User: The target is an integron gene cassette protein, with this sequence: MQDVDQLPPVKQGLWFFAGVTTCHVHIVRHHTLYGTGDADDPPELARDREVECYYIRFDKPHTPVPWQDGGAALSLREAVFLAERRLGPVVCWAD
The starting nanobody, numbered sequentially along its chain, is: QVQLQESGGGLVQAGGSLRLSCAASGNTFRRYDMGWYRQAPGKEREFVAAILYTGTKFYADSVKGRFTISRDNAKNTVYLQMNSLKPEDTAVYYCASFGGEYWGQGTQVTVSS

This is the structural model for those sequences.
């Protein structure tokens, strides 16, 4: 994940922790979908895949790291949807 | 410490315009991400618009196309240009830094029918 956090976002947004604290969310395009490494998962989840994908990175108060893992998607549209579902009900995107 | 002072509120008829200003005092205004928020009586405070220190702008869906946020770092000031005002825009408008650390005292905007 460190290499993802060094990339410029393809989409920038705001989300609101506890409804009041304004925080950042980024969507970052990447070429590696990192696997879970869990043998109980199907191979397409457990292993790294070389595929265009989109990582969701967000901050929030009271954490020791600057960016939290919001998951990944295989398209920008899906990444936006997942970010809104996880961080909603309100996420405000820049153009 | 940063102190924030809003101005430019008032009474205006629907369809009219107002320009709000938020003057900041303090050493590092140009490094702050700044936002406008509003609160109507009996309602929770809601996000209106924001401008990052980089110049990137954000708007709530309810104000897109009608409101414009801008900043003038030489004057330590953030502006909110409000056009095509509607009665539902009636609220106390606050400017604030991100993270909720610094808030202005608010300025009343009242839009009559």
């Amino acid at each position: 994940m460190q290499d993802v956090d060094q990339l410029p976002p393809v989409k920038q947004g705001l989300w609101f922790f506890a409804g009041v604290t304004t925080c950042h969310v980024h969507i970052v395009r990447h070429h590696t979908l990192y696997g879970t490494g869990d043998a109980d998962d199907p191979p397409e989840l457990a292993r790294d895949r070389e595929v265009e994908c989109y990582y969701i990175r967000f901050d929030k108060p009271h954490t020791p790291v600057p960016w939290q893992d919001g998951g990944a998607a295989l398209s920008l549209r899906e990444a936006v949807f997942l970010a809104e579902r996880r961080l909603g009900p309100v996420v405000c995107w820049a153009d | 410490q940063v102190q924030l002072q809003e101005s430019g509120g008032g009474l205006v008829q629907a369809g009219g315009s107002l320009r709000l200003s938020c003057a900041a005092s303090g050493n590092t205004f140009r490094r702050y991400d700044m936002g406008w928020y509003r609160q109507a009586p009996g309602k929770e405070r809601e996000f209106v618009a924001a401008i990052l220190y980089t110049g990137t702008k954000f708007y709530a869906d309810s104000v897109k196309g009608r409101f414009t946020i801008s900043r003038d770092n030489a004057k330590n000031t953030v502006y909110l240009q409000m056009n095509s005002l509607k009665p539902e825009d009636t609220a106390v408008y606050y400017c604030a830094s991100f993270g909720g650390e610094y808030w202005g005292q608010g300025t009343q905007v009242t839009v009559s029918s």

Expert: All structures and changes in binding described here are predictions, not measurements.

User: The first step makes D33→R and F58→P in the binder. What happens?

Expert: D33 in CDR1 hydrogen-bonds to target H24, and F58 in CDR2 lies against target Q12, G13, L14, C92, W93 and A94. The pair is predicted to be very damaging, leaving no reliable binding pose. Reversing a charge and removing a broad aromatic surface could each be responsible.

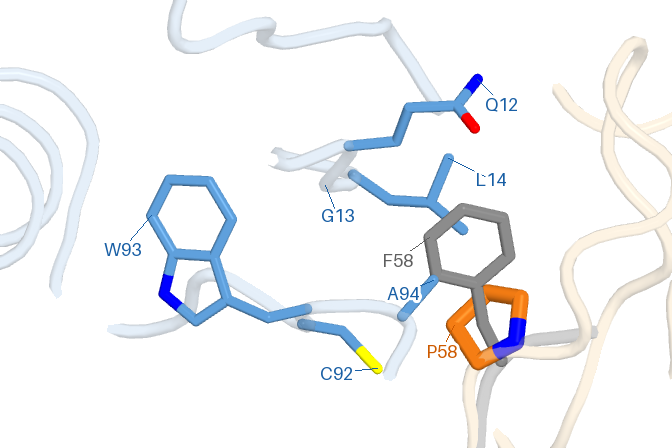
F58→P is overlaid on the earlier pose beside target Q12, G13, L14 and C92 to A94, with the old side chain gray, the new one orange and target residues blue. Only one of the repeated predictions is pictured each time, with dashes for its possible hydrogen bonds; only those that persist from model to model count as bonds in the text.

User: What about A50→P with F58→L?

Expert: A50 in CDR2 only grazes target L14, while F58 covers its broad patch. The modelled interaction gets much weaker, and the binder's placement becomes uncertain. Proline may distort the CDR2 backbone, and leucine offers less surface than phenylalanine.

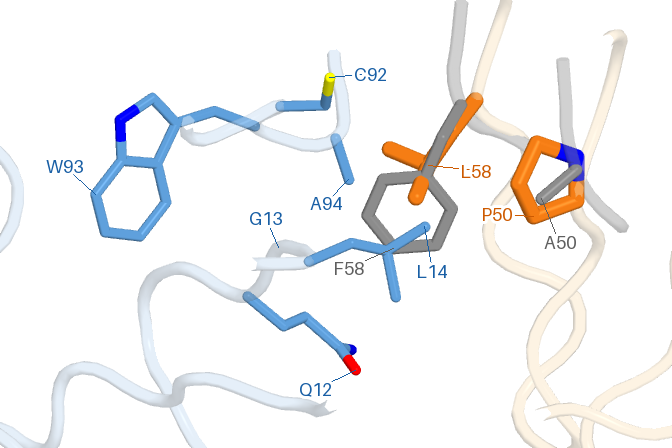
F58→L and A50→P appear with target Q12, G13, L14 and C92 to A94.

User: And F58→Q alone?

Expert: This replaces the ring bridging target Q12 to L14 and C92 to A94. It is predicted to weaken binding sharply, with no dependable pose. As a lone substitution, it implicates position 58 directly: a flexible polar amide probably cannot replace a flat hydrophobic face.

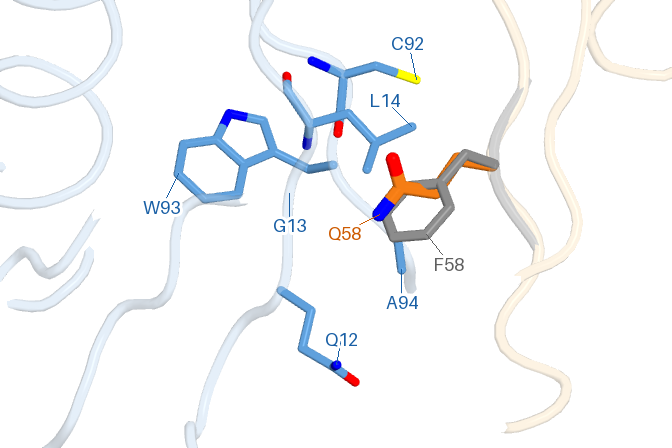
F58→Q is overlaid on the earlier pose beside target Q12, G13, L14 and C92 to A94.

User: How do L52→S and F98→W fare?

Expert: L52 in CDR2 brushes target Q12 and H24, and F98 in CDR3 rests on target L14, T22 and H24. The variant comes out far behind in the prediction and has no convincing fit. Tryptophan may be too bulky here, though serine could contribute.

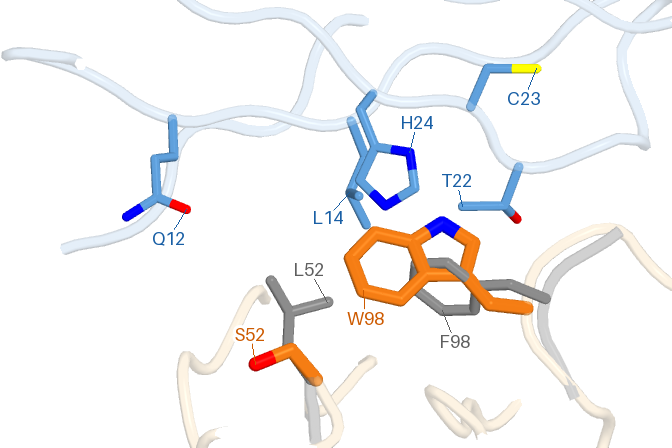
F98→W and L52→S appear with target Q12, L14 and T22 to H24.

User: What do L52→I and G99→N do?

Expert: L52 lightly touches target Q12 and H24, as G99 in CDR3 does target T21 and T22. This variant is expected to be a weaker binder. I52 keeps the faint contacts and N99 makes a backbone-to-backbone hydrogen bond with target T22, so the contacts do not explain the loss.

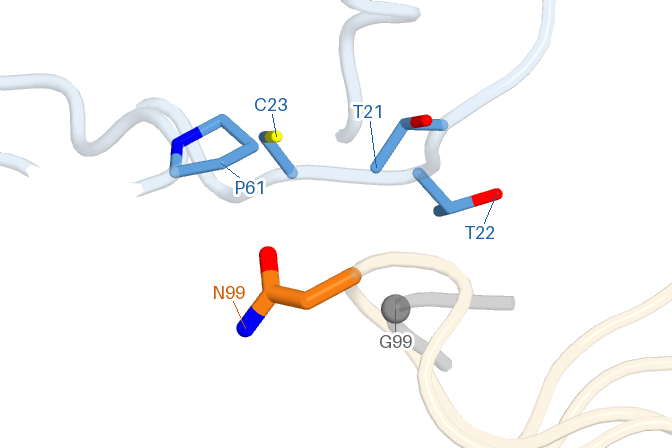
G99→N appears with target T21, T22, C23 and P61.

User: Suppose the substitutions are L52→A and Y59→N.

Expert: L52 skims target Q12 and H24, and binder Y59 in CDR2 skims target C92. The pair is predicted to weaken binding. A52 has no lasting contact, N59 grazes target C92 and D95, and F58 loses its packing on target W93. Smaller neighbors may support that ring less well.

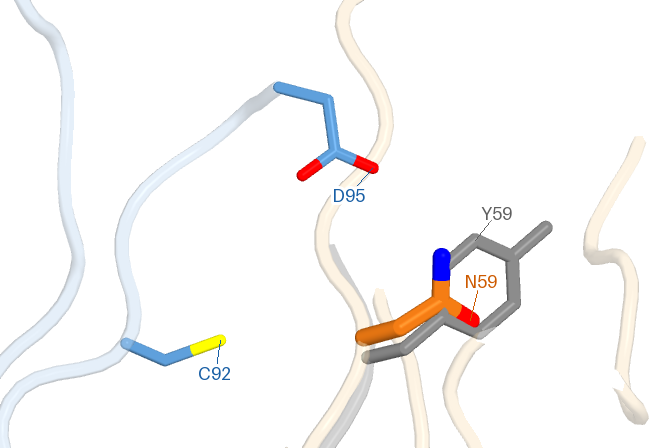
Y59→N appears with target C92 and D95.

User: What about T56→R with Y59→M?

Expert: T56 in CDR2 has slight contact with target Q12 and A94, and Y59 with target C92. The modelled interaction becomes far weaker, without a trustworthy pose. A long arginine might crowd this edge, or losing the ring at 59 might unsettle CDR2.

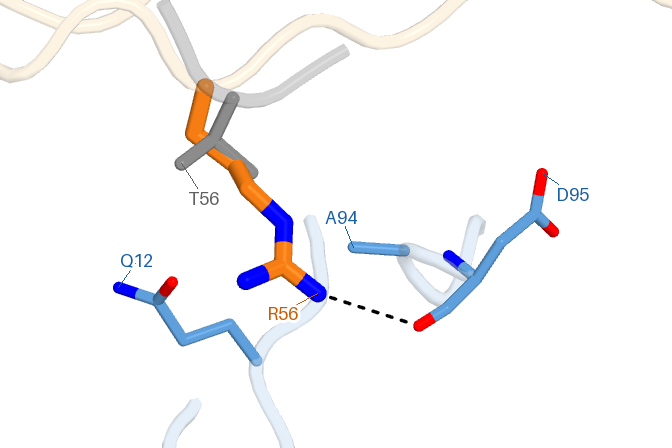
T56→R appears with target Q12, A94 and D95.

User: And D33→N with F98→S?

Expert: D33 supplies the hydrogen bond to target H24, and F98 covers target L14, T22 and H24. These substitutions are predicted to be severely damaging, and no clear pose emerges. Serine removes most of the hydrophobic surface while asparagine removes a charge, and either could matter.

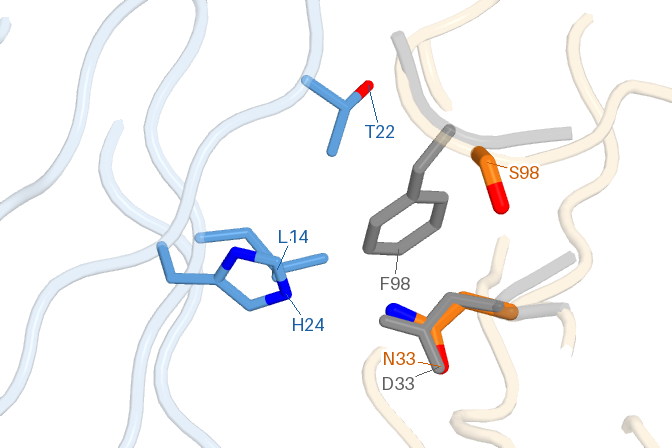
F98→S and D33→N are overlaid on the earlier pose beside target L14, T22 and H24.

User: How about R30→S and Y59→F?

Expert: R30 in CDR1 makes no persistent target contact, and Y59 just reaches target C92. The pair is predicted to be advantageous and becomes the running best. S30 stays off the target and F59 still grazes C92, so the contacts neither explain the gain nor assign it to one substitution.

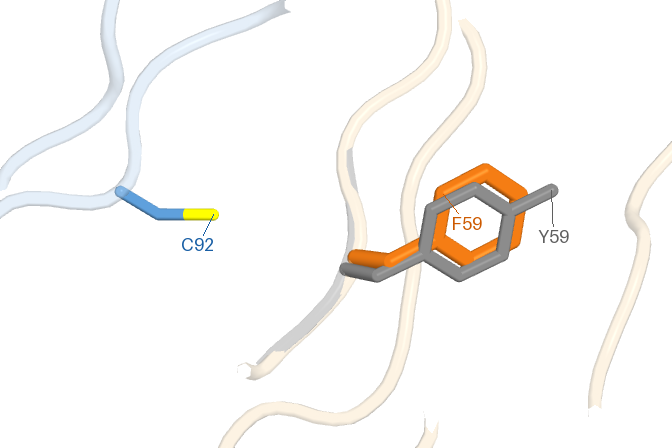
Y59→F appears with target C92.

User: On that background, what do L52→Q and G99→T do?

Expert: L52 brushes target Q12 and H24, and G99 brushes target T21 and T22. The variant falls far behind the running best in the prediction. Q52 hydrogen-bonds to target H24, but D33 loses its own bond there, F58 loses its packing on target Q12, and T99 has no stable contact. Glutamine may displace an existing partner instead of adding one.

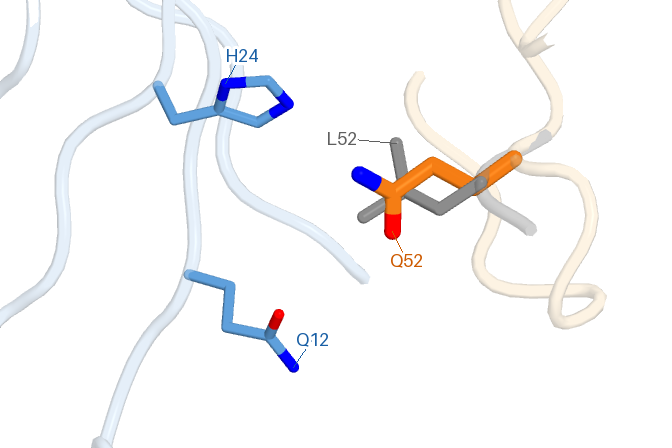
L52→Q appears with target Q12 and H24.

User: What follows from A50→G and F58→N?

Expert: A50 is in marginal contact with target L14, and F58 spans the patch from target L14 to W93. A much weaker binder is expected, with no well-defined pose. Asparagine probably shares glutamine's shortcomings at 58, and glycine may loosen the backbone.

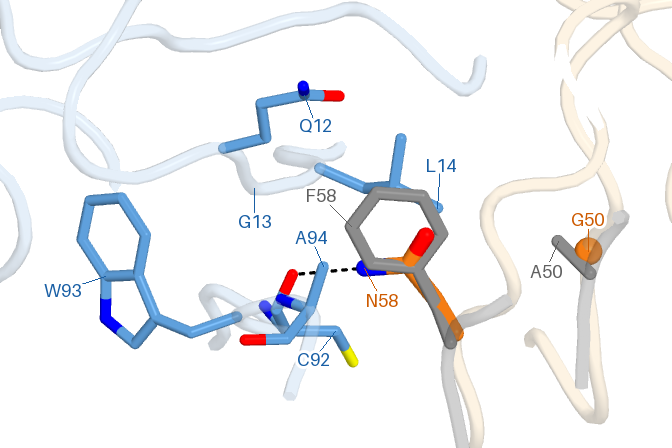
F58→N and A50→G appear with target Q12, G13, L14 and C92 to A94.

User: And T56→H with F58→M?

Expert: T56 grazes target Q12 and A94, both also under F58. Binding is predicted to weaken greatly, and the pose is unresolved. Methionine is hydrophobic but lacks a rigid ring, which may matter, although histidine could also crowd the site.

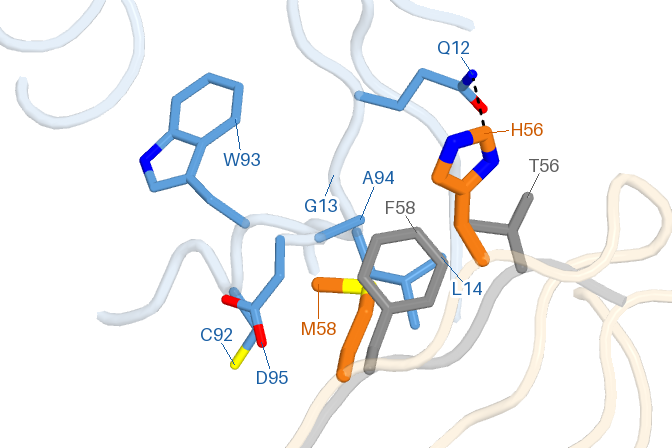
F58→M and T56→H appear with target Q12, G13, L14 and C92 to D95.

User: What about F58→G with G99→N?

Expert: F58 covers target Q12 to L14 and C92 to A94, while G99 sits lightly by target T21 and T22. The prediction puts this pair far behind, with no credible placement. N99 retained a pose earlier, so deleting the side chain at 58 is the likelier cause.

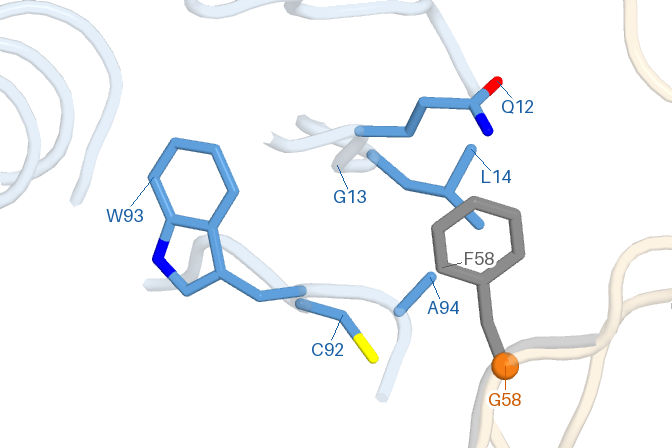
F58→G is overlaid on the earlier pose beside target Q12, G13, L14 and C92 to A94.

User: What does F98→L do alone?

Expert: F98 lies against target L14, T22 and H24. The substitution is predicted to strengthen binding and joins S30 and F59 in the running best. L98 keeps the packing on L14 and T22 but no longer packs on H24. Given the variants with tryptophan and serine, a medium hydrophobic side chain seems to fit best.

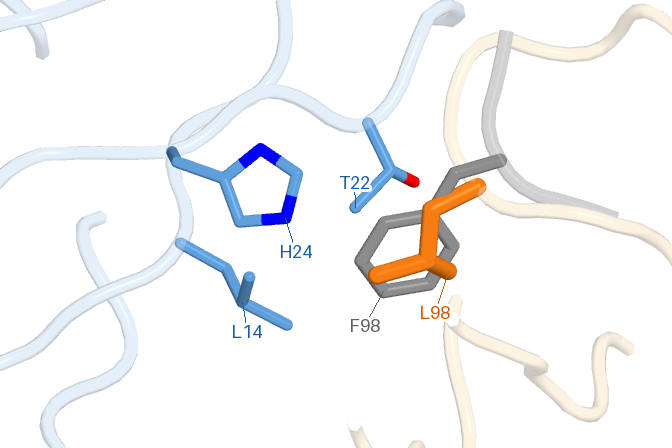
F98→L appears with target L14, T22 and H24.

User: How do K57→R and F58→L fare?

Expert: K57 in CDR2 just reaches target A94, beside the patch under F58. The pair is predicted to be damaging relative to the running best. R57 still grazes A94, and L58 holds target G13, L14, W93 and A94 but gives up Q12 and C92. Leucine apparently covers only part of the ring's footprint.

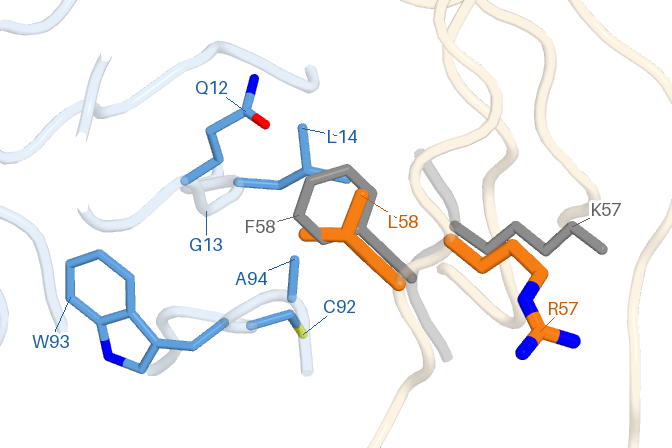
F58→L and K57→R appear with target Q12, G13, L14 and C92 to A94.

User: And L52→T with G99→K?

Expert: L52 skims target Q12 and H24, and in the running best G99 has a backbone-to-backbone hydrogen bond with target T22. The modelled interaction gets stronger, and both substitutions are kept. K99 preserves that bond, lies against target D59 and forms a salt bridge with it. T52 has no lasting contact, but binder T56 now packs on target Q12. The charge pair is a plausible cause, though neither substitution is tested alone.

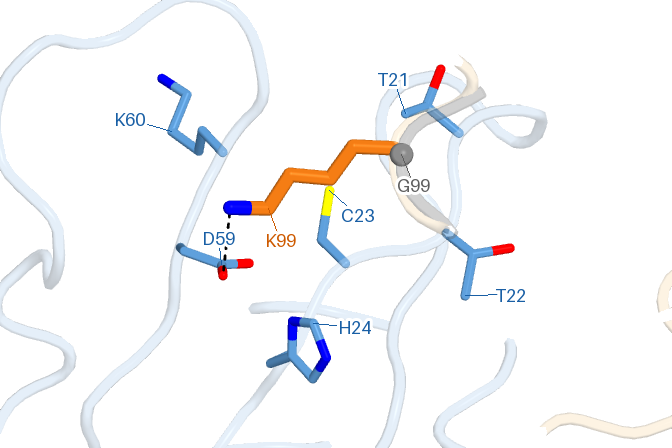
G99→K appears with target T21 to H24, D59 and K60.

User: Which design is best overall, and what does this target want?

Expert: The best carries R30→S, L52→T, Y59→F, F98→L and G99→K. It has a confidently modelled interface and is expected to be a far stronger binder than the start. Its sequence is: QVQLQESGGGLVQAGGSLRLSCAASGNTFSRYDMGWYRQAPGKEREFVAAITYTGTKFFADSVKGRFTISRDNAKNTVYLQMNSLKPEDTAVYYCASLKGEYWGQGTQVTVSS

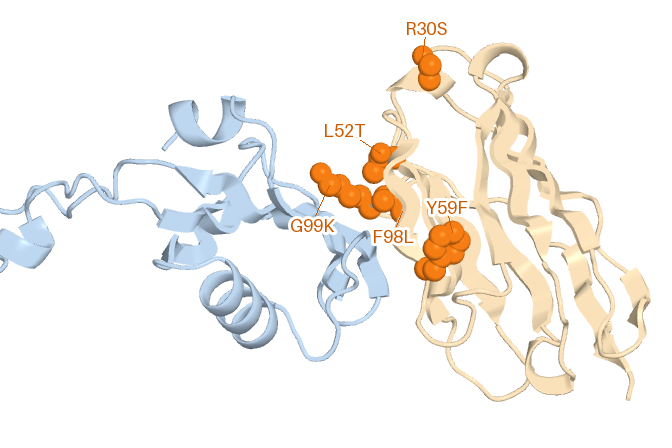
The whole final complex shows the target in pale blue and the binder in pale orange, with side chains that differ from the start as orange spheres.

The predictions favor phenylalanine at binder position 58, spanning target Q12 to L14 and C92 to A94, with framework F47 against target L14 and F16. In CDR3 they favor a medium hydrophobic residue at 98, against target T22, and lysine at 99, whose backbone pairs with T22 while its charge meets target D59. Hydrogen bonds from binder D33 to target H24, framework Y37 to target T22, and T56 to target Q12 complete the interface.

Every variant replacing F58 falls behind in the predictions. On evidence from paired substitutions only, they also argue against replacing D33, A50 or T56, losing the ring at binder 59, placing tryptophan or serine at 98, or adding a side chain at 52 that competes for target H24.